# Design review of a minibinder against the MnmE G domain

The starting design is a 91-residue minibinder that lays two helices against the G domain of MnmE, a tRNA modification GTPase from Streptococcus pyogenes serotype M5. All structures and outcomes here are computed predictions of the interface, not measurements.

Target sequence: GLSTAIIGRPNVGKSSLLNNLLREDKAIVTDIAGTTRDVIEEYVNIKGVPLKLVDTAGIRETDDLVEQIGVERSKKALQEADLVLLVLNASEKLTDQDRALLNLSQDSNRIILLNKTDLEQKIELEQLPDDYIPISVLTNQNINLIEDRINQLFF

Starting design: MSEQRRMGEEFYELYQEILKTMRELRNSPNYNEEIREVIEESYEDLRQLNKDEFEDFEEFKKTGDRRKLRRQHRRLMRRLRRILRRLRRLQ

In silico complex, binder last:
Amino acid sequence: GLSTAIIGRPNVGKSSLLNNLLREDKAIVTDIAGTTRDVIEEYVNIKGVPLKLVDTAGIRETDDLVEQIGVERSKKALQEADLVLLVLNASEKLTDQDRALLNLSQDSNRIILLNKTDLEQKIELEQLPDDYIPISVLTNQNINLIEDRINQLFF
Amino acid sequence: MSEQRRMGEEFYELYQEILKTMRELRNSPNYNEEIREVIEESYEDLRQLNKDEFEDFEEFKKTGDRRKLRRQHRRLMRRLRRILRRLRRLQ
């Protein structure tokens, strides 16, 4: 399997991506329990690949709140992960946090995900590695490409 | 390689069928507290199965023991099928 971290600065859509990748599992449990009990799916199978998701609590905190912990928490997750999903926001210019995460993850087994392609593009594509996957979590665009890439990396 | 891929894909497909069955039960006019409890228990079993699958592949990476991996996979599939049968009885 692949121990997998999802990293990115606040509000790029990390928690939305996580929920999209897990959506059938999580939707059923949330609806059935009728509670706010957080069911963190540490172990999942994505298109036949067994994954272990690391630091899922941190994903939700950095996406929902304005906090200074994103880069430092990402360093810890990178140490534990076999696979890194780095999420960027296509509708905003690259930030210093984005550049720090790109640098920190450059030696990792990494998939760069350019999210929010349903909005007007403002990110400087020329400053990115050329192997990013453009996606939209909101419209479910190209999510299958993430799954395919994960399958190819593991098998 | 193609055998391990097939095992992972078989697990995934049956897992997805179980989730589909749970959704159908949740949306059924017969939905009640007993069905809810069975779905909740089944989901906890699925969580454990995902962990077990991950650990079986990790062990295989260390040992290369294909016979054990096949045996482990058969056990996982039997557990998934048992869950699916339990849910289908409620339909």
């Amino acid at each position: 399997g692949l121990s997998t971290a999802i990293i990115g600065r606040p509000n790029v859509g990390k928690s939305s991506l996580l929920n999209n990748l897990l959506r059938e599992d999580k939707a059923i449990v949330t609806d059935i329990a009728g509670t706010t009990r957080d069911v963190i799916e540490e172990y999942v199978n994505i298109k036949g690949v067994p994954l272990k998701l690391v630091d899922t609590a941190g994903i939700r905190e950095t996406d929902d709140l304005v906090e200074q912990i994103g880069v430092e928490r990402s360093k810890k997750a990178l140490q534990e992960a076999d696979l890194v999903l780095l999420v960027l926001n296509a509708s905003e210019k690259l930030t210093d946090q984005d550049r720090a995460l790109l640098n920190l993850s450059q030696d990792s087994n990494r998939i760069i995900l350019l999210n929010k392609t349903d909005l007007e593009q403002k990110i400087e594509l020329e400053q990115l590695p050329d192997d990013y996957i453009p996606i939209s979590v909101l419209t479910n665009q190209n999510i299958n490409l993430i799954e395919d890439r994960i399958n190819q990396l593991f098998f | 390689m193609s055998e391990q891929r097939r095992m992972g894909e078989e697990f995934y497909e049956l897992y997805q069928e179980i989730l589909k069955t749970m959704r159908e039960l949740r949306n059924s006019p017969n939905y009640n507290e007993e069905i809810r409890e069975v779905i909740e228990e089944s989901y906890e079993d699925l969580r454990q199965l995902n962990k077990d699958e991950f650990e079986d592949f990790e062990e295989f990476k260390k040992t290369g023991d294909r016979r054990k991996l096949r045996r482990q996979h058969r056990r996982l599939m039997r557990r998934l099928r048992r869950i699916l049968r339990r849910l289908r009885r409620l339909q």

Helix 1 runs from the target's C-terminal Phe155, past Asn45, to the stretch from Glu24 to Asp31. Helix 2 crosses the target strands bearing Tyr43 and Pro50 and reaches the target's Gly1. Each candidate mutates the working design, meaning the best binder so far, and is compared with it.

1. Gly8Ser adds a side chain in helix 1, where glycine only grazes target Asn45 and Gly48. The predicted consequence for complex formation is negligible. Serine hydrogen-bonds to both residues, but binder Phe11 and Tyr15 lose contacts, which may cancel the benefit. The mutation is not kept.

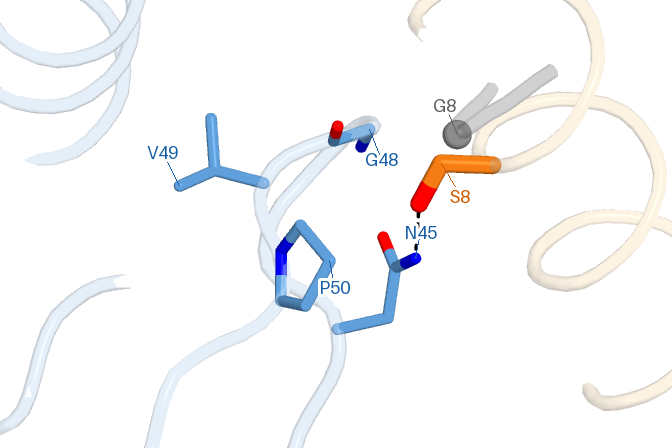
Gly8Ser beside target Asn45 and Gly48, with old side chains gray, new ones orange and target residues blue. Throughout, dashed lines are the polar contacts of just the one model drawn; the text counts only contacts that most of the models share.

2. Leu19Val + Arg36Glu changes a helix 1 leucine resting on target Glu24, Asp25 and Ile28, and a helix 2 arginine skimming target Ile32. Predicted affinity is probably compromised, and the pair is dropped. Valine hardly reaches the target, while glutamate sits near the like-charged target Asp31; either could be responsible.

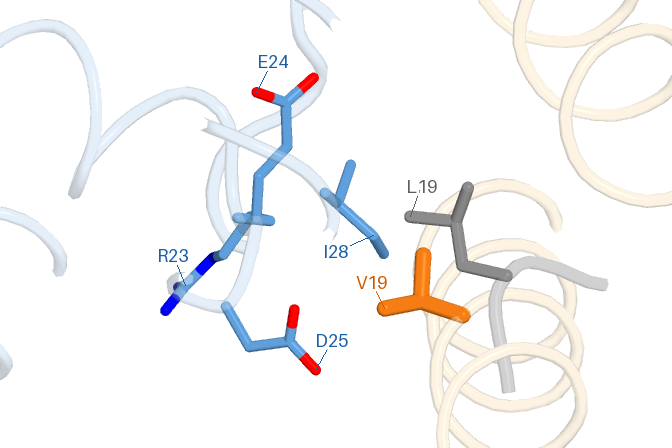
Leu19Val with target Arg23, Glu24, Asp25 and Ile28.

3. Leu19Tyr replaces the same leucine with a larger, aromatic residue. The result is predicted to be a slightly better binder and becomes the working design. Tyrosine lies against target Ile28, and binder Tyr12 gains a hydrogen bond to target Arg23. Other contacts disappear, so the small gain has no clear explanation.

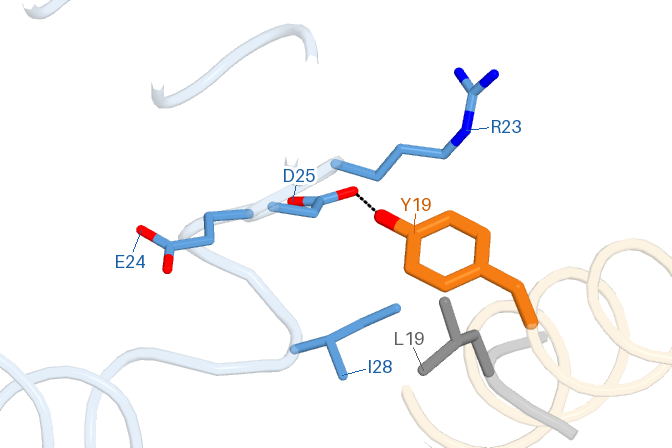
Leu19Tyr with target Arg23, Glu24, Asp25 and Ile28.

4. Tyr19Phe + Phe54Trp removes the hydroxyl from the ring on target Ile28 and enlarges a helix 2 ring nestled among target Gly1, Leu2, Tyr43, Pro50, Leu51 and Lys52. Modelled engagement is essentially unchanged, and neither is kept. Phe19 only brushes Ile28. Trp54 retains the target's Tyr43 and Pro50 through Lys52, suggesting that this patch accepts another large aromatic.

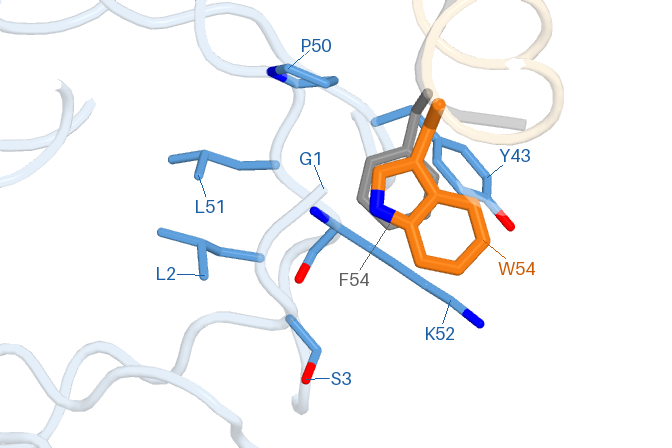
Phe54Trp among target Leu2, Tyr43, Pro50 and Lys52.

5. Glu58Ser shortens a helix 2 residue that hydrogen-bonds to the backbone of target Gly1. The computed effect on complex formation is a gain, and the mutation is carried forward. Serine bonds to the same backbone, so that contact does not explain the result. Adjustments elsewhere, such as binder Gln4 meeting target Phe155, may contribute.

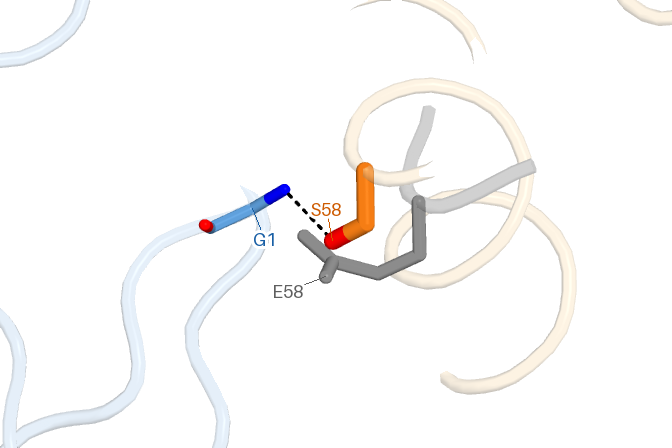
Glu58Ser beside target Gly1.

6. Tyr15Asp + Ser58Glu replaces a helix 1 tyrosine that hydrogen-bonds to target Asp25 and touches Asn45, and restores glutamate beside target Gly1. Predicted affinity improves, making this the working design. The binder shifts, Asp15 forms a salt bridge with target Arg23, and Glu58 keeps the backbone bond. Only Asp15 separates this sequence from candidate 3, so it earns the credit over that design, plausibly through charge pairing.

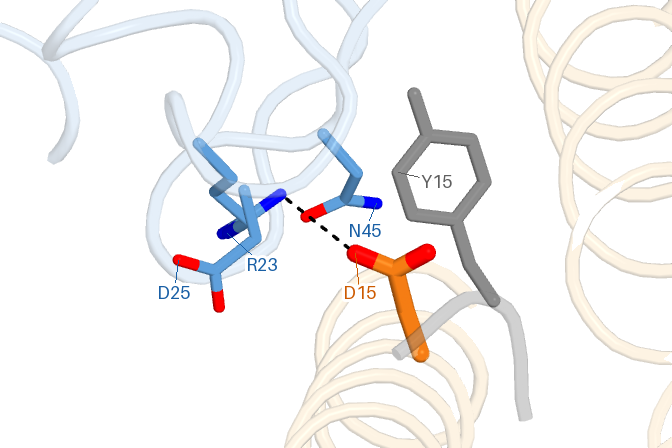
Tyr15Asp with target Arg23, Asp25 and Asn45.

7. Asn50Tyr + Phe54Leu alters two helix 2 residues: the asparagine touches target Tyr43 and Val44 and bonds to the Asn45 backbone, while the phenylalanine covers the neighbouring patch. This candidate is expected to bind far more poorly and is discarded. It cannot be placed reliably on the target, so crowding at position 50 and lost aromatic packing at 54 remain conjectures.

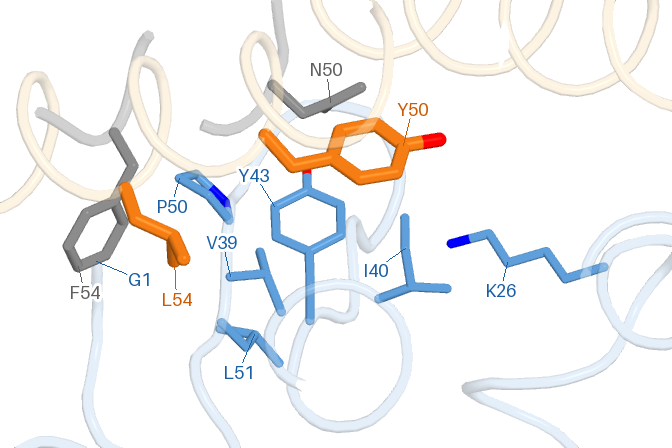
Asn50Tyr + Phe54Leu with target Lys26, Tyr43, Pro50 and Leu51.

8. Arg5Val replaces a helix 1 arginine that hydrogen-bonds to target Asn151 and leans on Phe155. Modelled engagement wanes, so arginine stays. Valine still touches Phe155 but has no polar group for Asn151, suggesting that hydrophobic contact alone is insufficient.

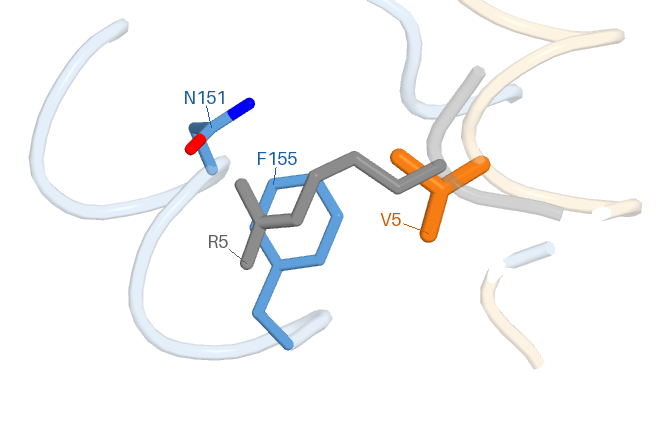
Arg5Val beside target Asn151 and Phe155.

9. Arg5Leu puts a longer hydrophobic residue than valine in place of that arginine. The prediction for complex formation is a loss, and the mutation is dropped. Leucine also keeps target Phe155 and loses Asn151, so extra hydrocarbon apparently cannot replace arginine's charged, hydrogen-bonding tip.

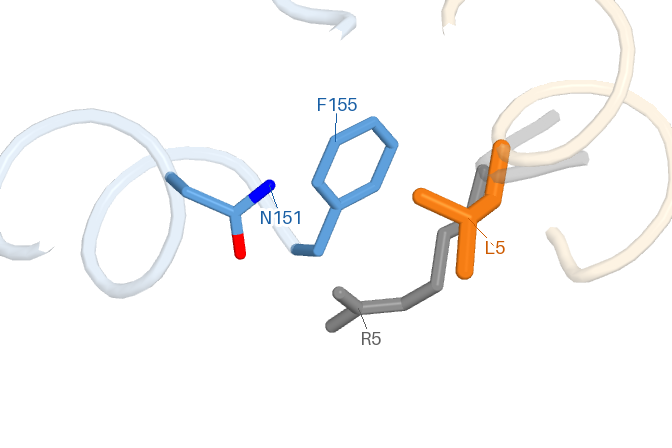
Arg5Leu beside target Asn151 and Phe155.

10. Asn50Gly + Phe57Trp removes the side chain lying along target Tyr43 to Asn45 and enlarges a helix 2 ring on target Pro50. Predicted affinity is conserved, and the working design stands. Glycine makes little contact, whereas tryptophan extends to target Phe154 and Phe155. A gain at one position may offset a loss at the other.

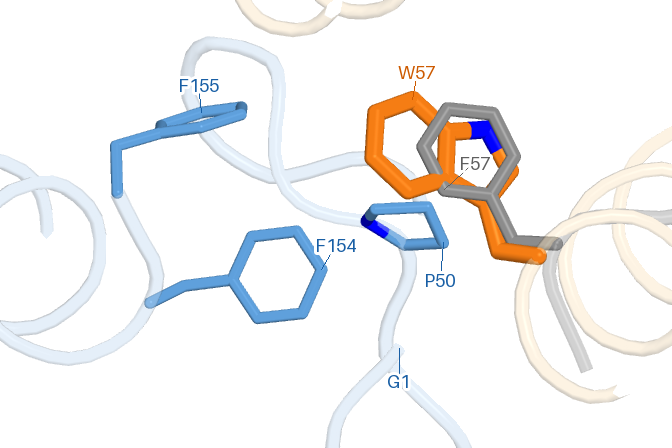
Phe57Trp with target Pro50, Phe154 and Phe155.

11. Phe54Thr puts a small polar residue in place of the ring seated among target Leu2, Tyr43 and Pro50. The variant is predicted to be a far poorer binder and is rejected. Threonine reaches the target's Leu2 and Tyr43 but gives up Gly1, Pro50, Leu51 and Lys52. This single mutation shows that position 54 matters, probably because a large ring covers the patch.

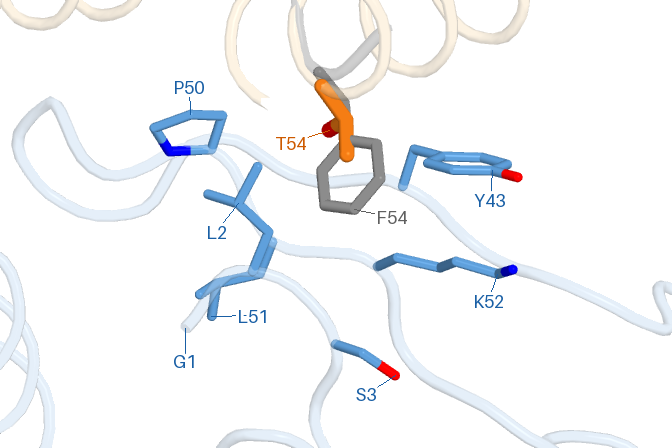
Phe54Thr among target Leu2, Tyr43, Pro50 and Lys52.

12. Gln4Trp + Asn50Glu changes a helix 1 glutamine at the edge of target Phe155 and the asparagine bonded to the target's Asn45 backbone. Computed engagement falls sharply, and neither is kept. Trp4 rests on Phe155 and Glu50 pairs with target Lys26, but the backbone bond disappears and the binder shifts. The new contacts seem not to repay that disturbance, though neither mutation can be blamed alone.

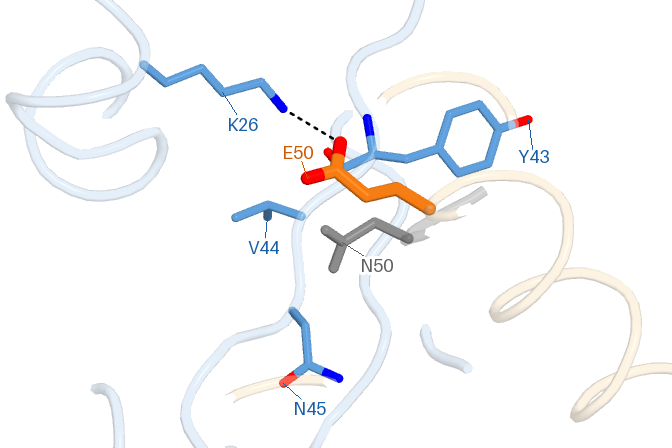
Asn50Glu with target Lys26, Tyr43, Val44 and Asn45.

13. Gly8Arg + Asp15His replaces the glycine whose backbone now bonds to target Asn45 and the aspartate paired with target Arg23. The modelled consequence for complex formation is a large loss, so both are dropped. Arg8 meets target Gly48 and Phe155, His15 finds no stable partner, and binder Arg5 loses target Asn151 as the pose moves. Both added bulk and the missing salt bridge could contribute.

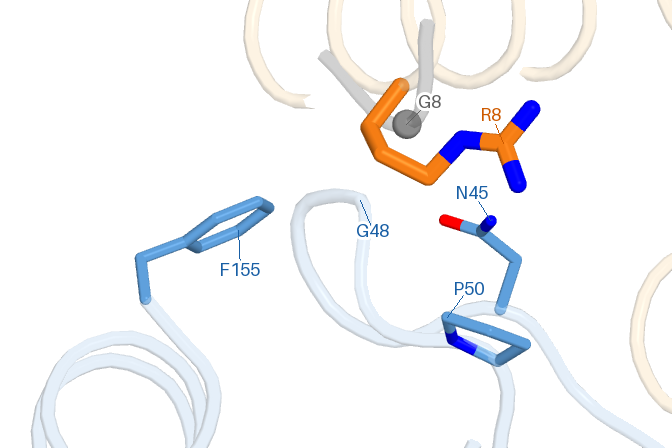
Gly8Arg with target Asn45, Gly48, Pro50 and Phe155.

14. Glu53Asn shortens and neutralizes a helix 2 residue that hydrogen-bonds to target Asn45 and touches Pro50. Expected affinity holds about level, and the working design is unchanged. Asparagine scarcely reaches either residue, suggesting that these contacts are dispensable or compensated elsewhere.

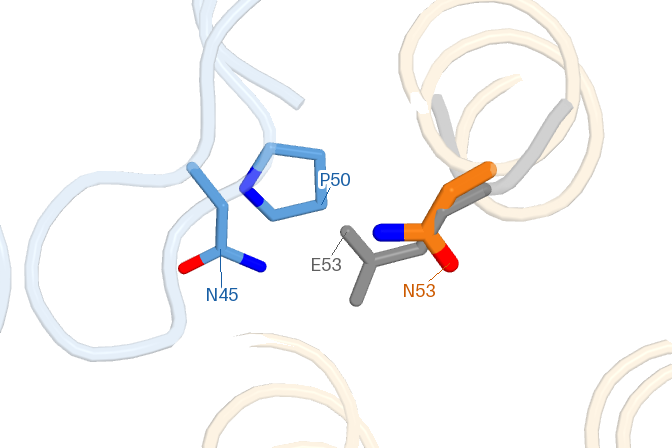
Glu53Asn beside target Asn45 and Pro50.

15. Tyr12Trp + Tyr19Leu exchanges two helix 1 tyrosines, the first lying on target Asn45, Ile46 and Lys47, the second now on target Arg23. The candidate is predicted to be on par with the working design and is not adopted. Both replacements keep those partners, so these positions appear to tolerate other bulky residues.

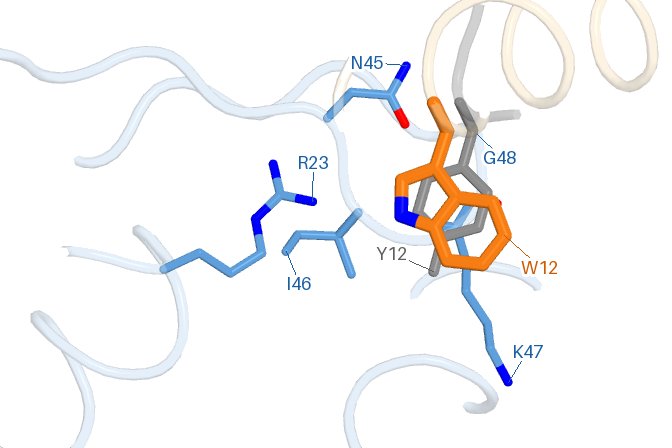
Tyr12Trp with target Arg23, Asn45, Ile46 and Lys47.

16. Arg5Gln + Asp15His changes the arginine on target Asn151 and Phe155 and the aspartate bridging to target Arg23. Predicted engagement weakens, and the pair is set aside. Glutamine preserves both contacts, but His15 merely grazes target Asp25 and the binder shifts. The lost salt bridge is a plausible cause, although removing arginine's charge may also matter.

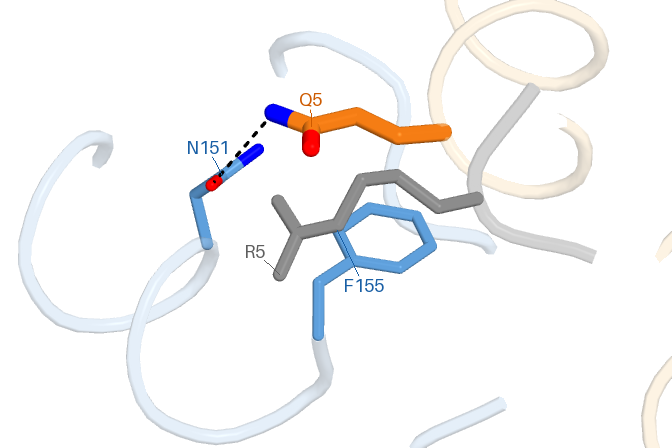
Arg5Gln beside target Asn151 and Phe155.

17. Tyr12Asp swaps the ring on target Asn45, Ile46 and Lys47 for a short acidic side chain. It makes no appreciable difference to computed complex formation and is not kept. Aspartate loses Ile46 but retains the other two and forms a salt bridge with target Arg23, perhaps an even trade.

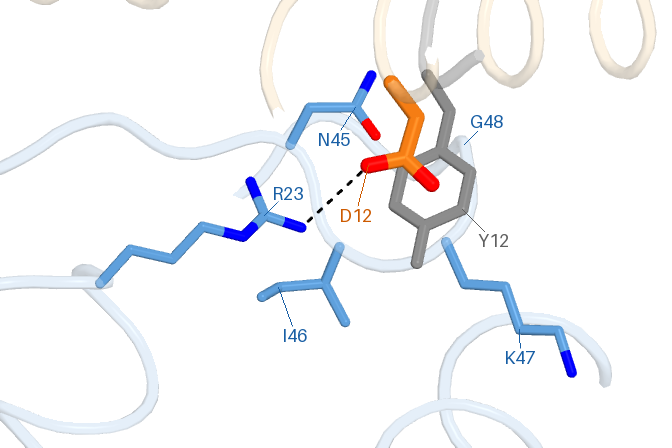
Tyr12Asp with target Arg23, Asn45, Ile46 and Lys47.

The best design overall is candidate 6, which differs from the start by Tyr15Asp + Leu19Tyr. It is predicted to bind far better than the starting design, and its interface is modelled with confidence.

Final design: MSEQRRMGEEFYELDQEIYKTMRELRNSPNYNEEIREVIEESYEDLRQLNKDEFEDFEEFKKTGDRRKLRRQHRRLMRRLRRILRRLRRLQ

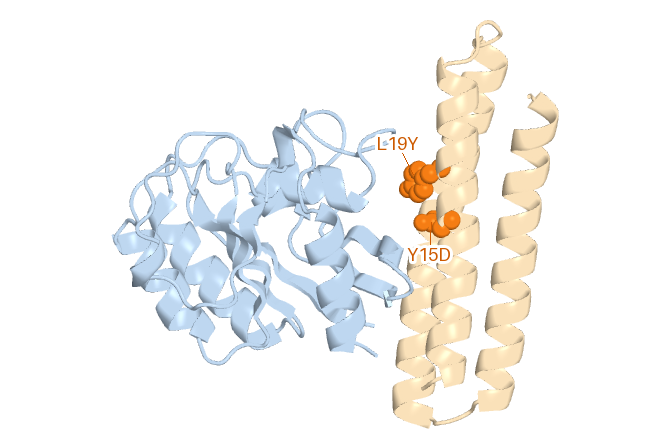
The final complex, with the target pale blue, the binder pale orange and the side chains of Tyr15Asp + Leu19Tyr as orange spheres.

The predictions favor a binder anchored at three positions. Position 54 needs a large aromatic against the target strands around Tyr43 and Pro50. Position 15 does best with aspartate facing target Arg23. Position 5 favors arginine, which can both lie on target Phe155 and hydrogen-bond to Asn151.

The predictions also support a small residue at binder position 8 and asparagine at 50, although the losses there come only from paired mutations, and glycine at 50 is tolerated alongside Trp57. Binder positions 12, 19 and 53 are more permissive, with at most a slight preference for tyrosine at 19. Serine at 58 helps alongside Tyr15 but is untested with Asp15.

The changes to avoid are shrinking the ring at 54, putting a purely hydrophobic residue at 5 and, less certainly, removing the acid at 15, adding bulk at 8 or 50, or placing negative charge near target Asp31.